# Mutations in a nanobody against the laf1 SWIRM domain

The target is the SWIRM domain of *Schizosaccharomyces pombe* laf1.

Target sequence: LRSEWKGPPLDLSNDENRHLLHPAELQLAATLRLPCLVYLDNKRRIFAEWHNRRTQGLSFRKTDAQRASRVDVNKASRLWKAFHDEGFFDD

Starting nanobody, numbered sequentially: EVQLVESGGGLVQPGRSLTLSCAASGFTSSILSMGWYRQAPGKQRELVAAIFRELTMYADSVKGRFTISRDNAKNSIYLQMNSLRPEDTALYYCAAVVKGTKLLAYWGQGTQVTVSS

The two are predicted to dock like this:
Amino acid sequence: LRSEWKGPPLDLSNDENRHLLHPAELQLAATLRLPCLVYLDNKRRIFAEWHNRRTQGLSFRKTDAQRASRVDVNKASRLWKAFHDEGFFDD
Amino acid sequence: EVQLVESGGGLVQPGRSLTLSCAASGFTSSILSMGWYRQAPGKQRELVAAIFRELTMYADSVKGRFTISRDNAKNSIYLQMNSLRPEDTALYYCAAVVKGTKLLAYWGQGTQVTVSS
Repeated sequence: LRSEWKGPPLDLSNDENRHLLHPAELQLAATLRLPCLVYLDNKRRIFAEWHNRRTQGLSFRKTDAQRASRVDVNKASRLWKAFHDEGFFDD
Repeated sequence: EVQLVESGGGLVQPGRSLTLSCAASGFTSSILSMGWYRQAPGKQRELVAAIFRELTMYADSVKGRFTISRDNAKNSIYLQMNSLRPEDTALYYCAAVVKGTKLLAYWGQGTQVTVSS
């Protein structure tokens, strides 16, 4: 299952929504083989779940991001980790 | 003193529009995110829309009908609610997530939106 990530990145140079992603996000989307709109939809779903859990006083874990996402579990985990490592879910 | 003040609620007919406003004041720490929640009688409070930096987020039930926006100069967020339905009837709250207040948010008092024919 993870082998799909070890192939060449998706070529997003002609994606009509590429301007909506920061360059680092475009690289992440390409690596995960996600079209730009799919990347953005799932980013929004993950952050909405984070917001909802934070305001309820609940922790936000990788499994929460997986359940909120509409992509496979492995891609959802990679999105969560990228956002987590940038400190977006820090207190 | 920290305050979130909502305004713009009211009684409207189905299919009409309303704009809610929330002005934040008194915050000395960075506001990480602001958002709109709603609670209908007998239901749990649910996220409607939120904004984090440049990212906007929506509940599936309002996507395409509601738009959240921000005016940083006024420290305010807005919720444009179009094509309102009776099931959108609720008390709408503004919430702010502030840096250094792990697991807690600040809440406004709420503004009532009633959609009735």

All structures and effects here are computed rather than measured, with each outcome reflecting how a structure prediction rates the interface.

## Step 1: Glycine in place of Arg53

Q: What does glycine in place of Arg53 do in the binder's CDR2?

A: It scores about level with the starting design and is not kept. Arg53 rests against target Phe88, whereas glycine makes no lasting contact, so that interaction appears dispensable.

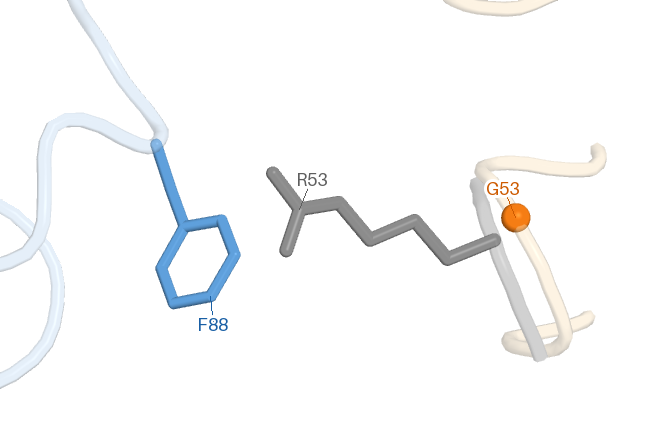
Glycine in place of Arg53 near target Phe88, with the old side chain gray, the new one orange and target residues blue. Dashes in these pictures mark polar contacts in a single prediction; only those that persist from model to model count as bonds in the text.

## Step 2: Histidine in place of Val97

Q: How does histidine in place of Val97 fare in CDR3?

A: It is predicted to impair binding severely. Valine lies against target Arg54, but with histidine the model cannot place the binder reliably. A rigid, polar ring may fit this spot poorly.

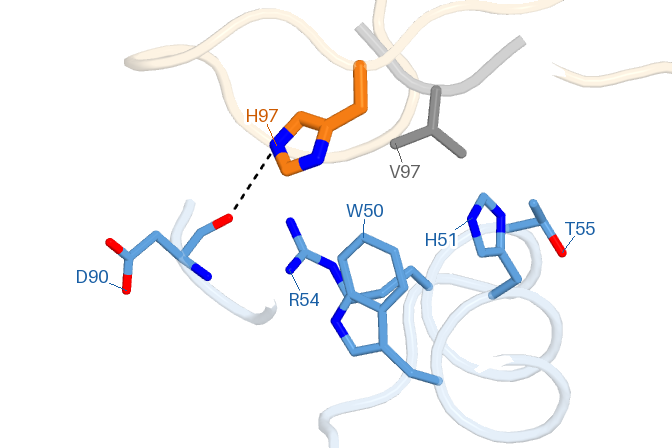
Histidine in place of Val97, with target Trp50, His51, Arg54 and Thr55.

## Step 3: Arginine in place of Leu104, methionine in place of Ala105

Q: What follows from arginine in place of Leu104 and methionine in place of Ala105?

A: This CDR3 pair scores far below the starting design. Leu104 only grazes target Arg54, while Ala105 sits against target Thr55. The variant has no dependable bound arrangement, and neither mutation can be blamed alone.

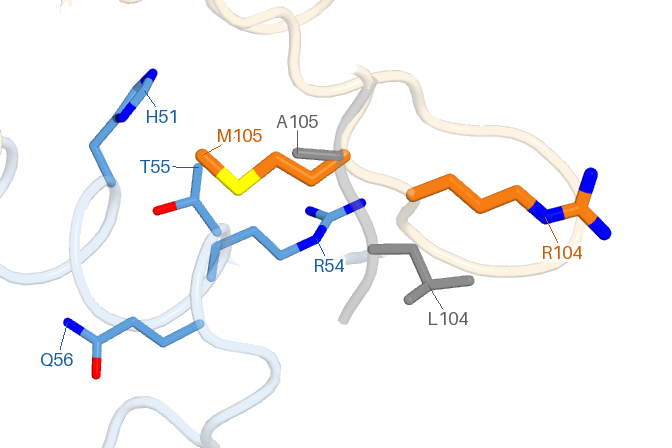
Arginine in place of Leu104 and methionine in place of Ala105, overlaid on the earlier pose near target Arg54 and Thr55.

## Step 4: Glutamine in place of Leu55

Q: What is the effect of glutamine in place of Leu55 in CDR2?

A: Predicted binding is essentially unchanged, so leucine stays. Glutamine preserves the packing with target Lys43 and Phe47, and hydrogen-bonds to target Arg44 instead of lying against it. Binder Phe52 loses contact with target Phe88, so gains and losses may cancel.

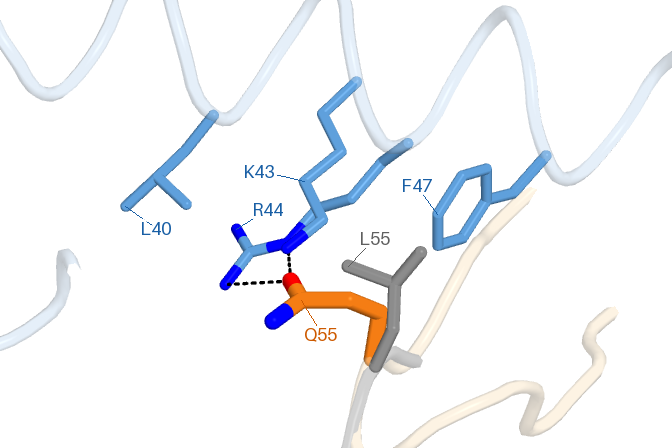
Glutamine in place of Leu55, with target Lys43, Arg44 and Phe47.

## Step 5: Glutamine in place of Ser33, tryptophan in place of Val97

Q: How do glutamine in place of Ser33 and tryptophan in place of Val97 fare together?

A: They are predicted to diminish binding sharply. Ser33, in CDR1, touches target Trp50 and hydrogen-bonds to target His51, while Val97 meets target Arg54. Enlarging both leaves no convincing complex, perhaps through crowding at either site.

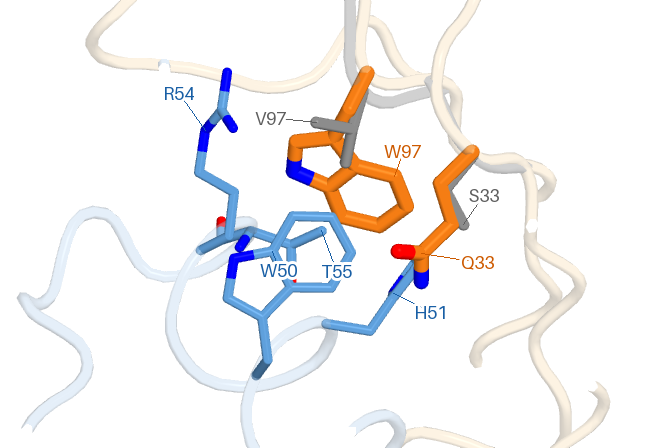
Glutamine in place of Ser33 and tryptophan in place of Val97, overlaid on the earlier pose near target Trp50, His51 and Arg54.

## Step 6: Tryptophan in place of Leu32, histidine in place of Leu55

Q: What happens with tryptophan in place of Leu32 and histidine in place of Leu55?

A: The variant scores far below the starting design. Leu32, in CDR1, skims target Arg54 and Asp90, while Leu55 covers target Lys43, Arg44 and Phe47. The binder's placement becomes uncertain, and the two effects cannot be separated.

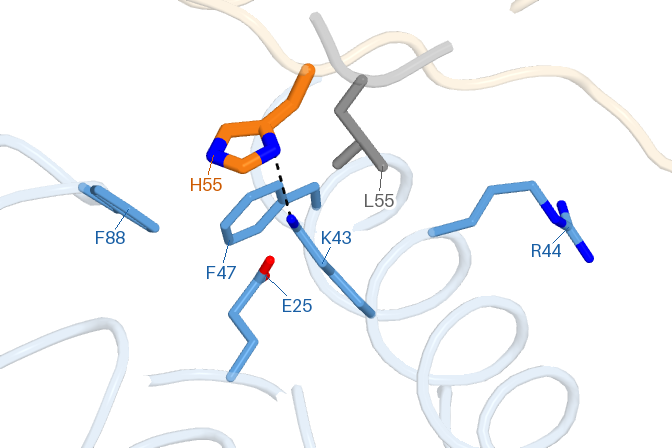
Histidine in place of Leu55, with target Lys43, Arg44 and Phe47.

## Step 7: Phenylalanine in place of Arg53

Q: What does phenylalanine in place of Arg53 do?

A: It is predicted to impair binding. The ring fails to take over arginine's contact with target Phe88, and binder Ser33 loses its packing against target Trp50. Since glycine is tolerated here, the cost probably comes from accommodating the ring.

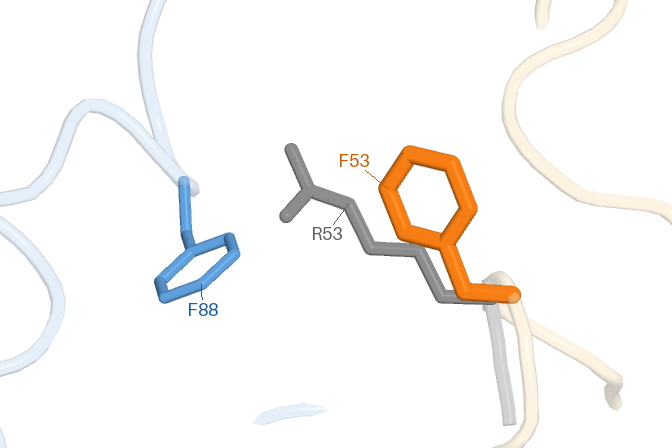
Phenylalanine in place of Arg53, near target Phe88.

## Step 8: Leucine in place of Phe52, proline in place of Arg53

Q: How does CDR2 respond to leucine in place of Phe52 and proline in place of Arg53?

A: The pair scores below the starting design. Phe52 spans target Phe47, Trp50 and Phe88, whereas leucine reaches target Phe47 and His51. Proline meets target Phe47 and Phe88, but framework salt bridges to target Asp41 and Arg45 disappear. Either lost aromatic packing or a constrained backbone could be responsible.

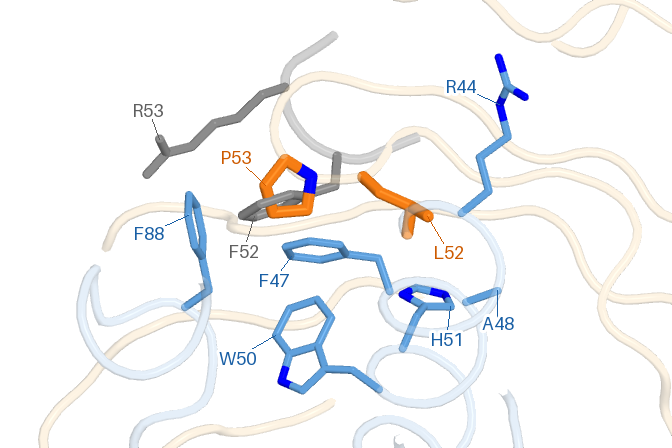
Leucine in place of Phe52 and proline in place of Arg53, with target Phe47, Trp50, His51 and Phe88.

## Step 9: Arginine in place of Thr56, tyrosine in place of Leu104

Q: What comes of arginine in place of Thr56 and tyrosine in place of Leu104?

A: Together they are predicted to improve binding, and both are carried forward. In CDR2, the Thr56 backbone hydrogen-bonds to target Arg44, which the new arginine merely brushes. Tyr104, like leucine, only grazes the target. These contacts do not explain the gain.

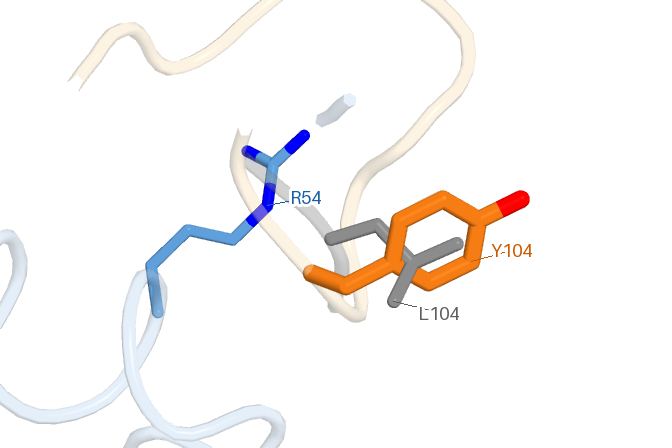
Tyrosine in place of Leu104, near target Arg54.

## Step 10: Alanine in place of Val98

Q: How does alanine in place of Val98 fare in CDR3?

A: It scores below the best design so far. Valine's backbone hydrogen bond to target Arg54 is lost, although binder Thr101 gains a bond to that residue. The branched side chain may help shape the loop.

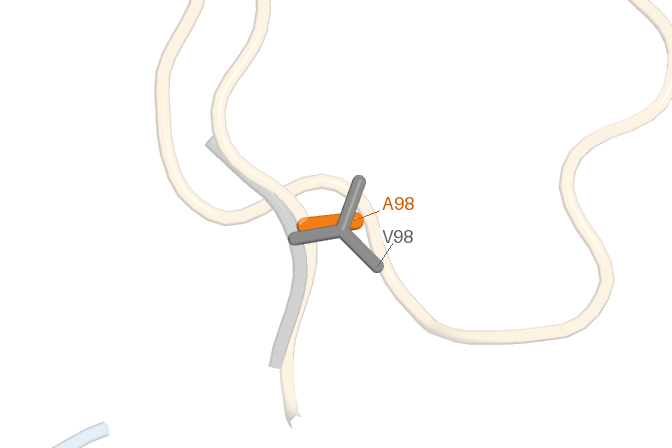
Alanine in place of Val98, with no target residue close enough to draw.

## Step 11: Lysine in place of Gly35

Q: What does lysine in place of Gly35 do in CDR1?

A: It is predicted to diminish binding greatly. Glycine lies just within reach of target His51, and lysine yields no reliable docking. There is probably no room for a long, charged side chain.

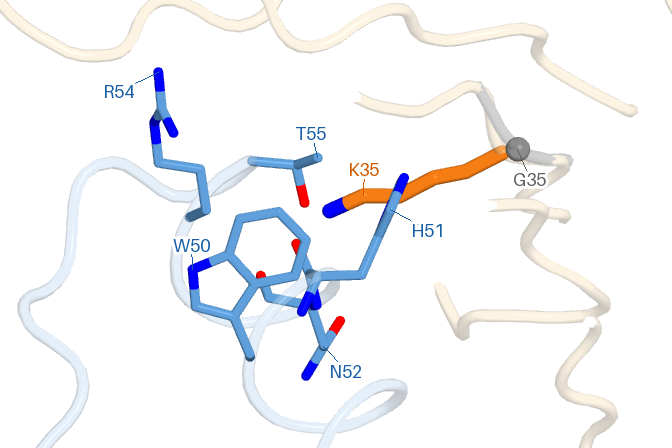
Lysine in place of Gly35, overlaid on the earlier pose near target Trp50, His51 and Thr55.

## Step 12: Isoleucine in place of Met57

Q: What is the effect of isoleucine in place of Met57 in CDR2?

A: This mutation is predicted to impair binding. Isoleucine retains methionine's contacts with target Phe47 and Ala48 but misses target Arg44, and framework salt bridges to target Asp41 and Arg70 vanish. Methionine's longer, flexible chain seems to matter.

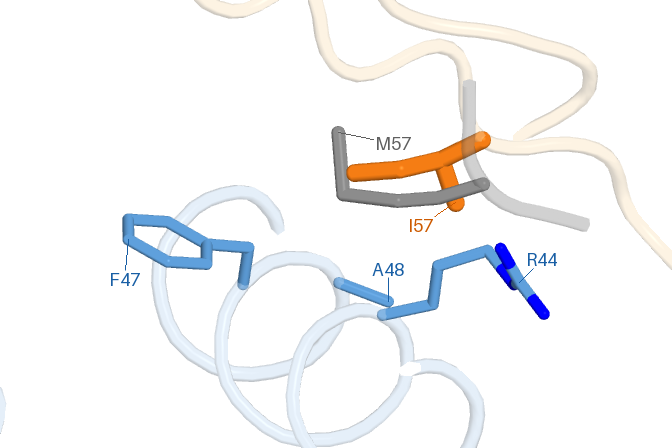
Isoleucine in place of Met57, with target Arg44, Phe47 and Ala48.

## Step 13: Leucine in place of Val97

Q: How does leucine in place of Val97 fare?

A: It scores above the best design so far and is kept. Valine by now touches target His51 and Arg54, and leucine adds target Trp50 and Thr55. Binder Leu32 also reaches target Trp50, and Lys99 bonds to the backbone of target Asp91, though Val98 loses its hydrogen bond. Given histidine's result, the site appears to favor modest aliphatic growth.

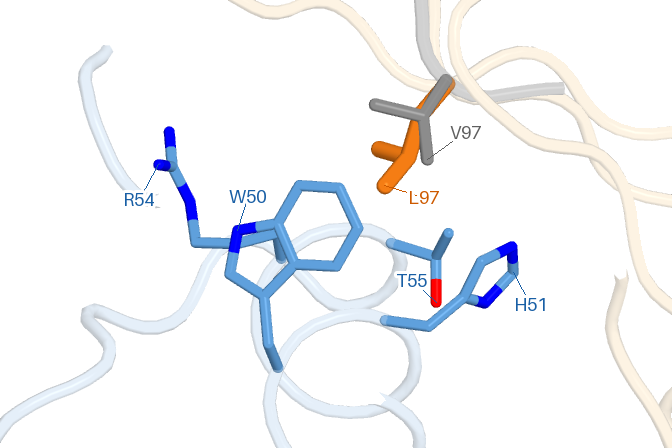
Leucine in place of Val97, with target Trp50, His51, Arg54 and Thr55.

## Step 14: Tyrosine in place of Leu103

Q: What does tyrosine in place of Leu103 do in CDR3?

A: It is predicted to boost binding and is carried forward. Tyrosine keeps leucine's contact with target Arg54, adds target Asp91 and hydrogen-bonds to the backbone of target Asp90. A ring with a polar tip plausibly suits this charged patch, outweighing two hydrogen bonds lost by binder Tyr37.

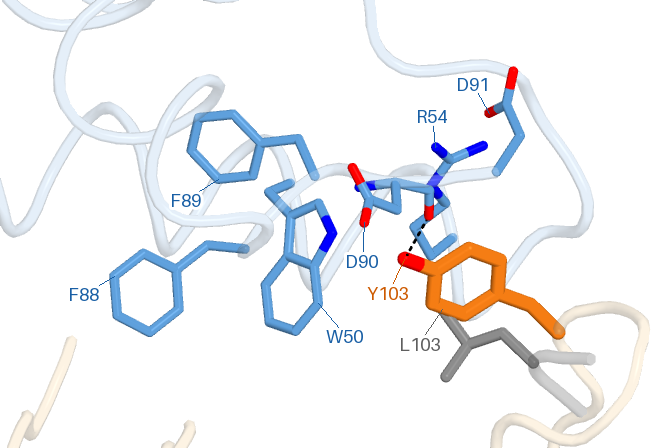
Tyrosine in place of Leu103, with target Arg54, Asp90 and Asp91.

## Step 15: Glycine in place of Val98

Q: What happens with glycine in place of Val98?

A: The variant scores far below the best design so far. Neither residue steadily touches the target, yet binder Lys99 loses its hold on target Asp91. As with alanine, trimming valine may loosen CDR3.

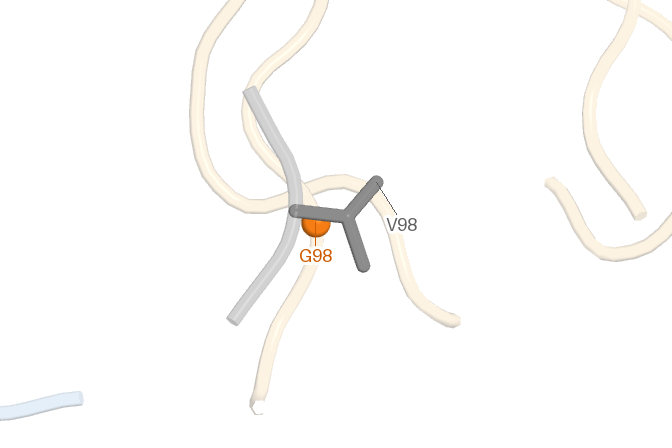
Glycine in place of Val98, with no target residue close enough to draw.

## Step 16: Tyrosine in place of Leu32, valine in place of Leu55

Q: How do tyrosine in place of Leu32 and valine in place of Leu55 fare together?

A: They are predicted to impair binding heavily. Tyrosine maintains the contact with target Trp50, but binder positions 55 and 57 both stop packing against target Arg44. Valine's shorter reach may contribute, though neither mutation is tested alone.

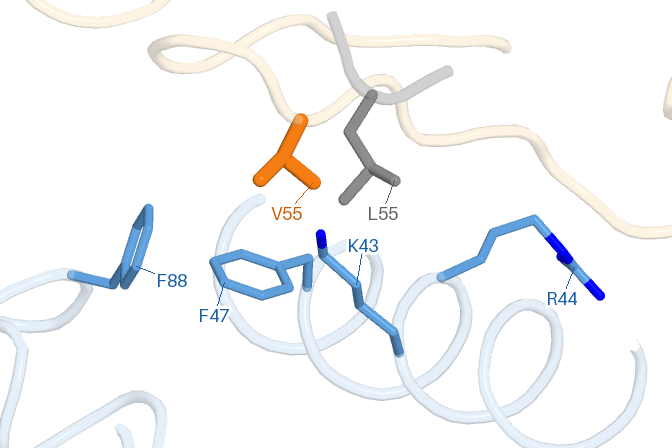
Valine in place of Leu55, with target Lys43, Arg44 and Phe47.

## Step 17: Aspartate in place of Leu32

Q: What is the effect of aspartate in place of Leu32?

A: It scores far below the best design so far. Aspartate gives up leucine's contact with target Trp50 and only skims target Arg54, while CDR3 loses contacts through Lys99 and Tyr103. A short, charged group is probably a poor partner for the tryptophan ring.

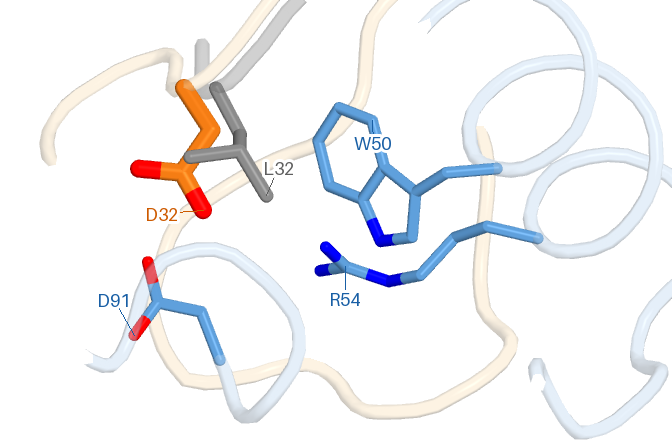
Aspartate in place of Leu32, with target Trp50, Arg54 and Asp91.

## Step 18: Phenylalanine in place of Ser33

Q: What does phenylalanine in place of Ser33 do?

A: It is predicted to diminish binding drastically. Phenylalanine cannot supply serine's hydrogen bond to target His51, and no trustworthy complex emerges. Its bulk probably crowds the site as well.

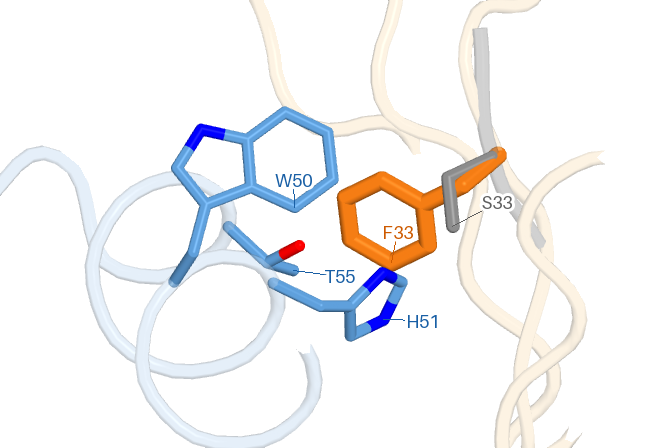
Phenylalanine in place of Ser33, overlaid on the earlier pose near target Trp50, His51 and Thr55.

## The resulting design

The overall best comes from step 14 and carries Arg56, Leu97, Tyr103 and Tyr104. It scores far above the start, with a confidently predicted interface.

Final sequence: EVQLVESGGGLVQPGRSLTLSCAASGFTSSILSMGWYRQAPGKQRELVAAIFRELRMYADSVKGRFTISRDNAKNSIYLQMNSLRPEDTALYYCAALVKGTKYYAYWGQGTQVTVSS

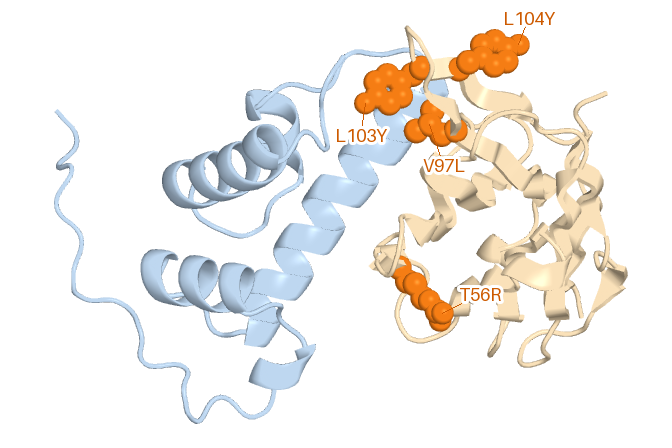
The final complex, with the target pale blue, the binder pale orange and the mutated side chains as orange spheres.

## What this target wants

The predictions favor nonpolar packing along the target helix from Lys43 to Thr55. That means an aromatic ring at binder position 52, leucines at 32 and 97, and side chains at 55 and 57 long enough to reach target Arg44. Near target His51, they favor keeping binder Ser33 and Gly35 small.

In CDR3, they favor Tyr103 against target Arg54, Asp90 and Asp91, with Val98 probably supporting the loop. Binder Arg56 and Tyr104 are supported only as a pair. The framework, never mutated here, supplies modelled packing through Tyr37, Leu47 and Trp107, and salt bridges through Asp60 and Lys63.

On the binder, the predictions disfavor bulk at 33 or 35, aspartate at 32, phenylalanine at 53, isoleucine at 57, histidine at 97 and residues smaller than valine at 98.